# Editing a minibinder against a Rhodobacterales GAF domain-containing protein

The target is a GAF domain-containing protein from Rhodobacterales.

Target sequence: MFFADLHEDVGGRLFTITVLDRQAGLARRVYSSDPEAYPVSGTKPMAQGAWTQMVIDRGETFVANTVAEFAIYFADHALIESLGCKSALNMPILNDEQVIGTVNVLDEEHYFSPDRVRICQSAIRHRHKELIAVLQALAP

Starting minibinder sequence: PLSEEDKRIYAEALYRIIKEGMTDEERVAFIREHEGAFRRAAEYYGVTYEELLTDKQVRAKALQRLFNDLFPGLGGLDNHAEFERRYREYR

Computed backbone of the complex, before any changes:
């Protein structure tokens, strides 16, 4: 499956993909490498706040290399930590300069060095057109 | 199905873990204190109550699954305020 192949290229012990419906203000997880802990779910309202402004509105990559860093933004931070995840990377996926989804990767503390982030971003770029097409087909 | 009475107990555990912090030992103690509710949660998720007490990974996943069921759509990003609002509905 395309998402599983993308996960293999990107890495991370926890890997999820979210698709956005910006017009409706909704988000939906469409892939999870741990569906028991992070199931593919129905739509939810997009959160408002600094993370959304950074990642969704401005299309910027978010990196946190400690639980303390992502705890500011993630309500379930303590549960994420309990699953063995202590770093997070959120890569916005842009189509025509608008964010249509995110690829989300979590791993051990300090996993997302600058080099690791570049590797992850490169994997996304190599599959960009295919990823856009898949996300558009899954959009609400 | 998880009962409304039990959901109040699970929501309290999740709130303390997220907002107040609980050590793993404190989480186990809470589970023991509310044995009935957590035996029912264990059965619901297809694990054992003993695993909830002794296996950190089984416990962590069960707690995440409880979060997903009690606070649907909130797993992940930028949701602190909505978590607070929904927790109040369980009180």

Every structure and effect described here comes from a computational prediction, not a measurement.

## Trial 1: R27H

Arg27, in the binder's second helix, hydrogen bonds to target Ser82. R27H yields a binder predicted to grip the target far less firmly than the parent sequence, here the starting design.

The variant cannot be placed reliably on the target, so its contacts are unknown. Histidine, shorter and mostly neutral, may lack the reach or charge that suits this position. Arg27 stays.

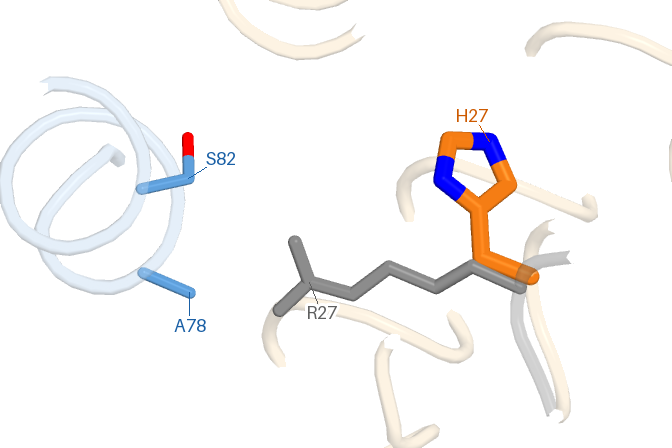
R27H beside target Ala78 and Ser82, with the old side chain in gray, the new one in orange and target residues in blue. Each close-up shows one of several predicted models, with close polar atoms joined by dashes; some don't hold up in repeat predictions, and the text doesn't count them.

## Trial 2: K61R/L77F

Lys61, in the binder's fifth helix, forms salt bridges with target Asp34 and Glu36, while Leu77, in the following loop, rests against target Trp51. After K61R/L77F, the modelled interface is plausibly more stable.

Arg61 keeps the salt bridges, Phe77 touches target Phe74 as well as Trp51, and binder Asp78 gains contact with target Gln48. The phenyl ring may fill this aromatic patch better, although neither edit can be credited alone. Both enter the parent sequence.

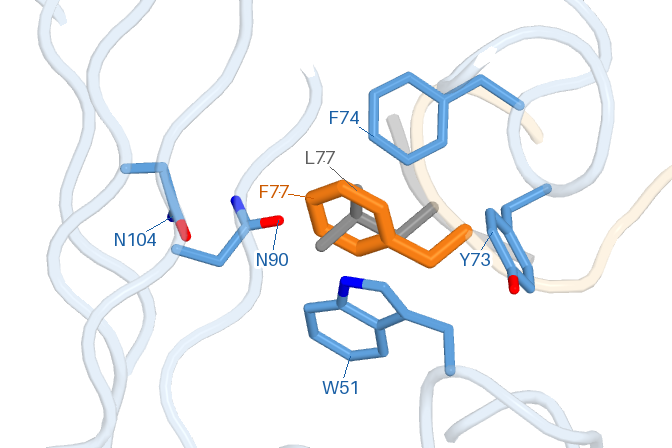
L77F among target Trp51, Tyr73, Phe74, Asn90 and Asn104.

## Trial 3: I18E

Ile18, in the binder's first helix, lies against target Ala75, and its backbone hydrogen bonds to target His77. If I18E goes ahead, the parent sequence is expected to be outperformed as a binder.

Glu18 retains that bond, touches target Asp76 and Ala78, and hydrogen bonds to the backbone of target His77, Ala78 and Leu79. Binder Ile17 also takes over from Leu14 against target Leu79. A target helix begins at His77, and the exposed amides of a first helical turn suit a carboxylate, so helix capping probably explains the gain. Glu18 is carried forward.

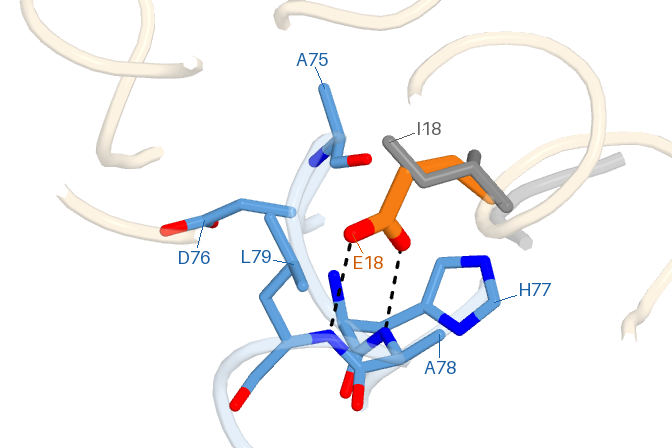
I18E beside the target segment from Ala75 to Leu79.

## Trial 4: R27D

This edit puts a short acid in place of binder Arg27, the hydrogen bond partner of target Ser82. Per the model, binding after R27D moves downward relative to the parent sequence.

Asp27 finds no lasting partner, and binder Ile17 and Arg61 lose their packing against target Leu79 and Glu36, respectively. Like histidine, aspartate seems too short for the gap, and it also reverses the charge. The edit is dropped.

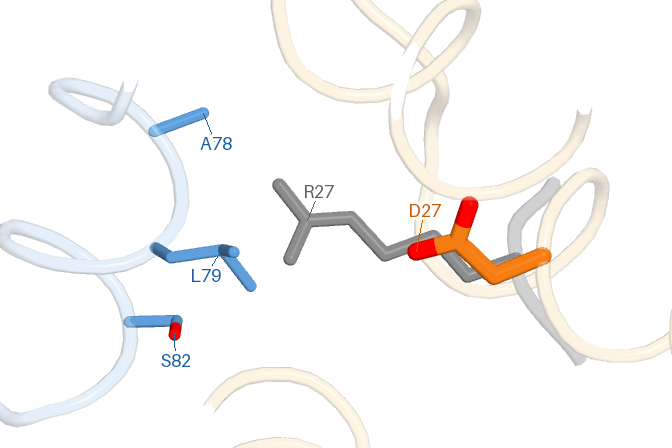
R27D near target Ala78, Leu79 and Ser82.

## Trial 5: R61Y/F77D

Binder Arg61 pairs with target Asp34 and Glu36, and binder Phe77 sits against target Trp51 and Phe74. For R61Y/F77D, predicted binding is lower than for the parent sequence.

The binder docks differently, with Tyr61 against target Val63, Pro114 and Val117. Its Asp77 touches target Gly49 and hydrogen bonds to the backbone of target Ala50. Removing charge pairing and aromatic packing together probably undermines the original arrangement, though their shares cannot be separated. Neither edit is kept.

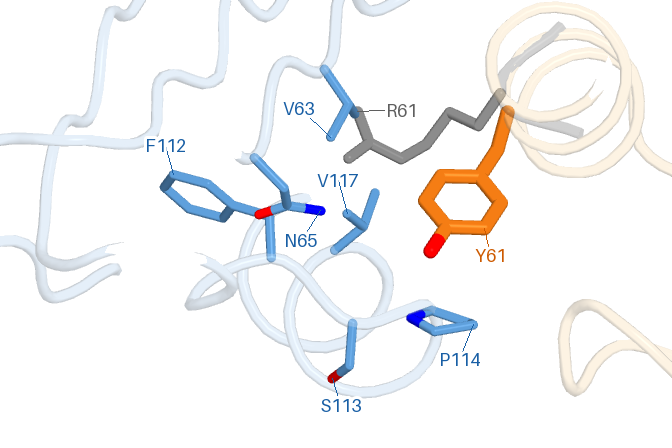
R61Y near target Val63, Pro114 and Val117, with the old binder superimposed on the new pose.

## Trial 6: D78L

Binder loop residue Asp78 touches target Gln48, Gly49 and Trp51. It hydrogen bonds to the target's Trp51 and Thr52 backbone and Thr52 side chain, and pairs backbone to backbone with target Tyr73. When D78L is applied, the modelled association with the target weakens.

Leu78 lies against target Trp51, Tyr73 and Phe74 without those bonds, and binder Phe77 loses its aromatic partners. New contacts from binder Gln64, Asn68 and Gly75 apparently do not compensate. Aspartate likely caps the short target helix containing Trp51, which leucine cannot do. Asp78 remains.

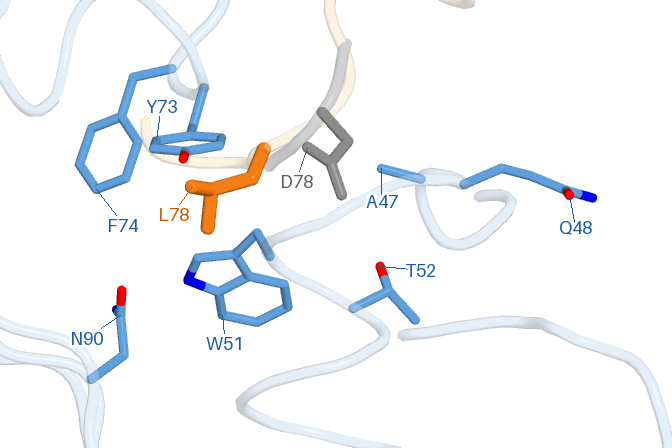
D78L among target Gln48, Trp51, Thr52, Tyr73 and Phe74.

## Trial 7: E18Y

Binder Glu18 hydrogen bonds to the target backbone from His77 to Leu79. E18Y yields a binder expected to hold the target much less firmly than the parent sequence does.

Tyr18 merely leans on target Ala75, and a salt bridge between binder Arg65 and target Glu36 also disappears. A bulky neutral ring is presumably a poor substitute for a carboxylate at the start of a helix. Glu18 is retained.

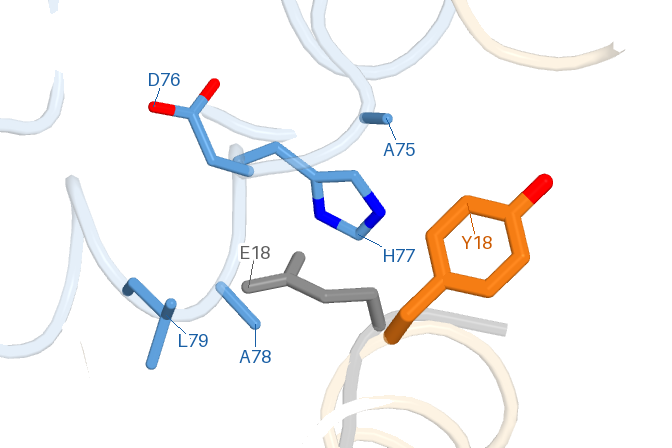
E18Y alongside target Ala75, Asp76, His77, Ala78 and Leu79.

## Trial 8: R27K

Here lysine replaces binder Arg27, which reaches target Ser82 through a hydrogen bond. The computed interface after R27K is plausibly about as stable as before.

Lys27 only grazes that serine, and binder Ile17 loses contact with target Leu79. Set beside histidine and aspartate, lysine suggests that a long, positive side chain matters more than the hydrogen bond itself. The parent sequence keeps Arg27.

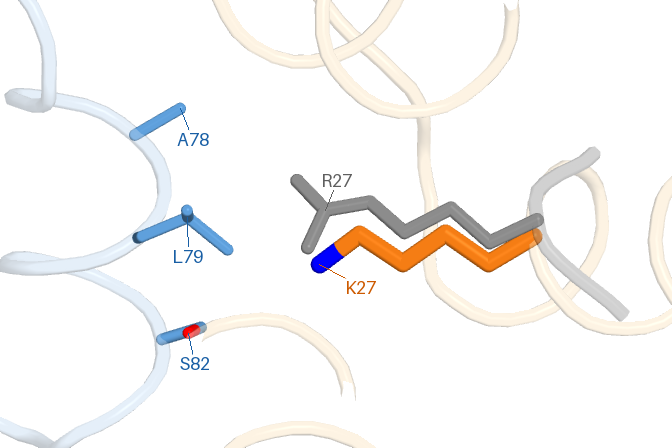
R27K with target Ala78, Leu79 and Ser82.

## Trial 9: R65E

Arg65, in the binder's fifth helix, lies against target Glu36 and forms a salt bridge with it. If R65E goes ahead, the parent sequence is predicted to be the better binder by far.

Glu65 brings a negative charge close to the target's acid. Packing is also lost between binder Arg61 and target Glu36, and between binder Asp78 and target Gln48. Turning attraction into repulsion is the likely cause, and the edit is discarded.

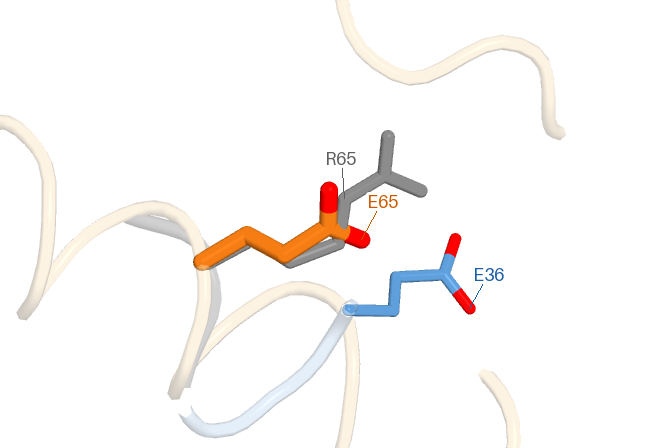
R65E opposite target Glu36.

## Trial 10: L14V/Q64D

Leu14, in the binder's first helix, only brushes target Leu79. Gln64, in its fifth, nestles among target Ala37, Tyr38, Leu79 and Leu83 and hydrogen bonds to the tyrosine. Per the model, binding after L14V/Q64D falls steeply relative to the parent sequence.

No dependable arrangement of the complex emerges. Burying a short, charged side chain in a largely nonpolar hollow is a reasonable suspect, but a contribution from L14V cannot be excluded. Both edits are set aside.

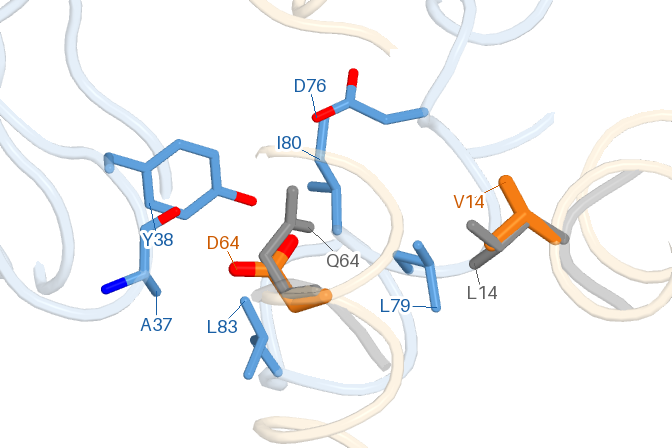
L14V/Q64D near target Ala37, Tyr38, Leu79 and Leu83, with the variant superimposed on the earlier design's pose.

## Trial 11: E18R/R65M

Binder Glu18 bonds to the first turn of the target helix at His77, and binder Arg65 pairs with target Glu36. For E18R/R65M, computed binding is much lower than for the parent sequence.

Arg18 makes only glancing contact with target Ala75 and His77, while Met65 touches target Glu36 without a salt bridge. Losing the helix cap and losing the charge pair could each contribute, as the single edits at these positions suggest. The parent sequence is unchanged.

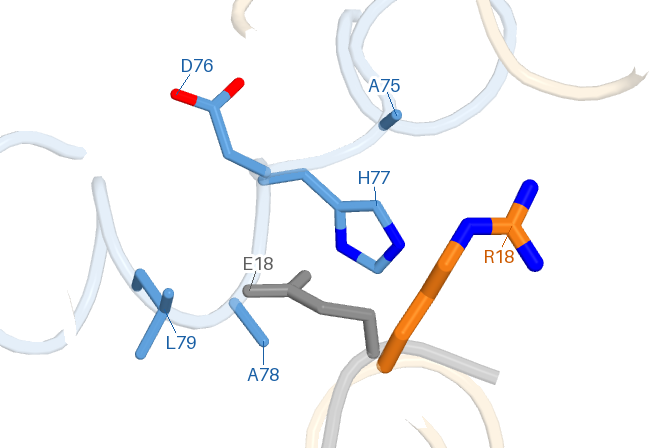
E18R next to target residues Ala75 through Leu79.

## Trial 12: Q64M

Binder Gln64 hydrogen bonds to target Tyr38 and also touches target Ala37, Leu79 and Leu83. When Q64M is applied, contact with the target is predicted to strengthen.

Met64 gives up the hydrogen bond but keeps those neighbors and adds target Ile80. Binder Arg61 now reaches target Leu83, and binder Asn68 meets target Pro39. The hollow appears to reward flexible, nonpolar bulk more than a polar group. Met64 joins the parent sequence.

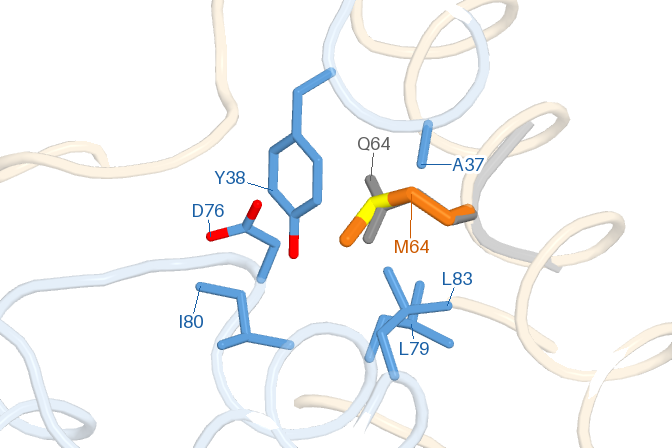
Q64M among target Ala37, Tyr38, Leu79, Ile80 and Leu83.

## Trial 13: F83D

Phe83, in the binder's sixth helix, rests on target Ala75. F83D yields a binder whose predicted grip is far looser than that of the parent sequence.

Asp83 scarcely reaches the alanine, binder His80 loses target Phe74, and binder Arg61 loses target Leu83. The effect is large for so modest a direct contact, so the ring may also brace the binder's own structure. Phe83 stays.

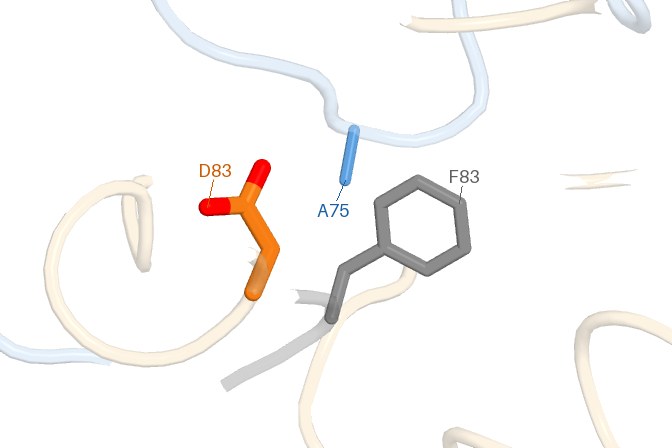
F83D beside target Ala75.

## Trial 14: N79D

Binder loop residue Asn79 lightly skims target Ala47, Tyr73 and Ala75. After N79D, the modelled interface is plausibly about as stable as that of the parent sequence.

Asp79 forms a salt bridge with target Lys44 and hydrogen bonds with the backbone of target Tyr73 and Ala75. Neighboring binder residues gain contacts too, but the binder's Arg61, Phe77 and Asp78 part from target Leu83, Phe74 and Gln48, respectively. Gains and losses may simply cancel. The edit is not carried forward.

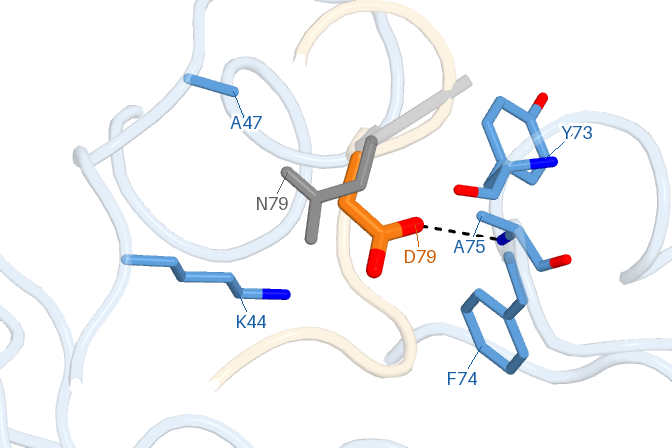
N79D with target Lys44, Ala47, Tyr73, Phe74 and Ala75.

## Trial 15: H80W

His80, in the binder's sixth helix, hydrogen bonds to the backbone of target Ala71 and Ile72 and lies along target Tyr73, Phe74 and Ala75. If H80W goes ahead, the parent sequence is expected to be roughly matched as a binder.

Trp80 preserves these interactions and additionally touches target His77. Both side chains offer a flat ring with an NH donor, which may be all this site needs. His80 is kept.

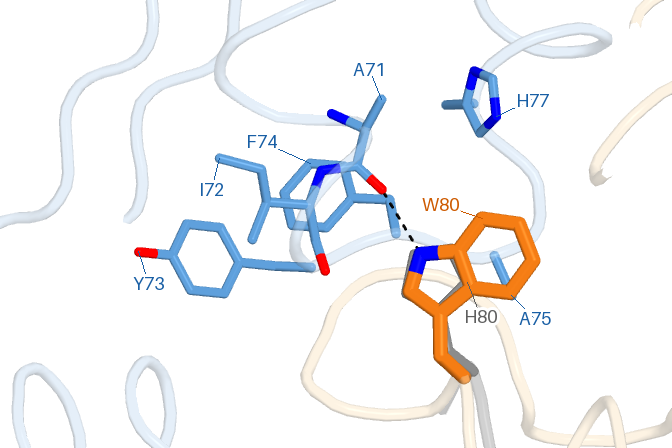
H80W alongside target Ala71 through Ala75 and His77.

## Trial 16: R61I

Binder Arg61 forms salt bridges with target Asp34 and Glu36 and touches target Leu83. Per the model, binding after R61I moves downward from that of the parent sequence.

Ile61 makes only marginal contact with target Glu36 and Leu83, and binder Met64 loses target Tyr38 and Leu83. This acidic patch seems to call for the reach and charge that lysine and arginine supply. The edit is rejected.

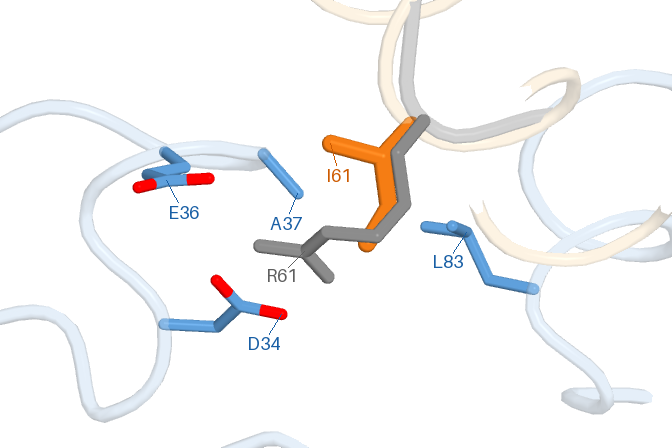
R61I near target Asp34, Glu36, Ala37 and Leu83.

## The resulting design: I18E/K61R/Q64M/L77F

The best design overall is the one from trial 12. It is predicted to bind far better than the starting design, and its interface is modelled with confidence.

Final sequence: PLSEEDKRIYAEALYRIEKEGMTDEERVAFIREHEGAFRRAAEYYGVTYEELLTDKQVRARALMRLFNDLFPGLGGFDNHAEFERRYREYR

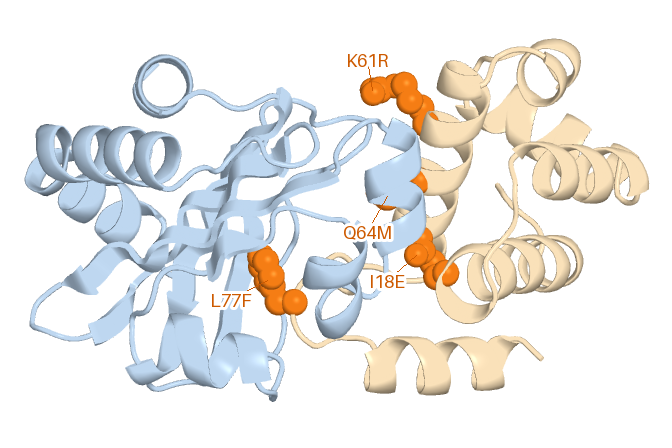
The whole final complex, with the target in pale blue, the binder in pale orange and the side chains changed by I18E/K61R/Q64M/L77F as orange spheres.

## What this target wants from a binder

The predictions favor carboxylates where target helices begin: binder Glu18 at target His77 to Leu79, and binder Asp78 at target Trp51 and Thr52. They favor long, positive side chains at binder positions 61 and 65, facing the target's acidic loop around Glu36, and either arginine or lysine at binder position 27, near target Ser82.

Nonpolar contacts complete the modelled interface. Methionine at binder position 64 suits the hollow lined by target Tyr38, Leu79, Ile80 and Leu83. Along the target loop from Tyr73 to Ala75, the binder does well with Phe83 and with a hydrogen-bonding ring, histidine or tryptophan, at position 80. Binder Phe77 fits against target Trp51 and Phe74, though its benefit is seen only together with K61R.

The predictions argue against replacing the capping acids, shortening the basic side chains or reversing their charge, and putting aspartate at binder position 83 or, less certainly, 64 and 77. Extra contacts alone, as at binder positions 79 and 80, need not improve predicted binding.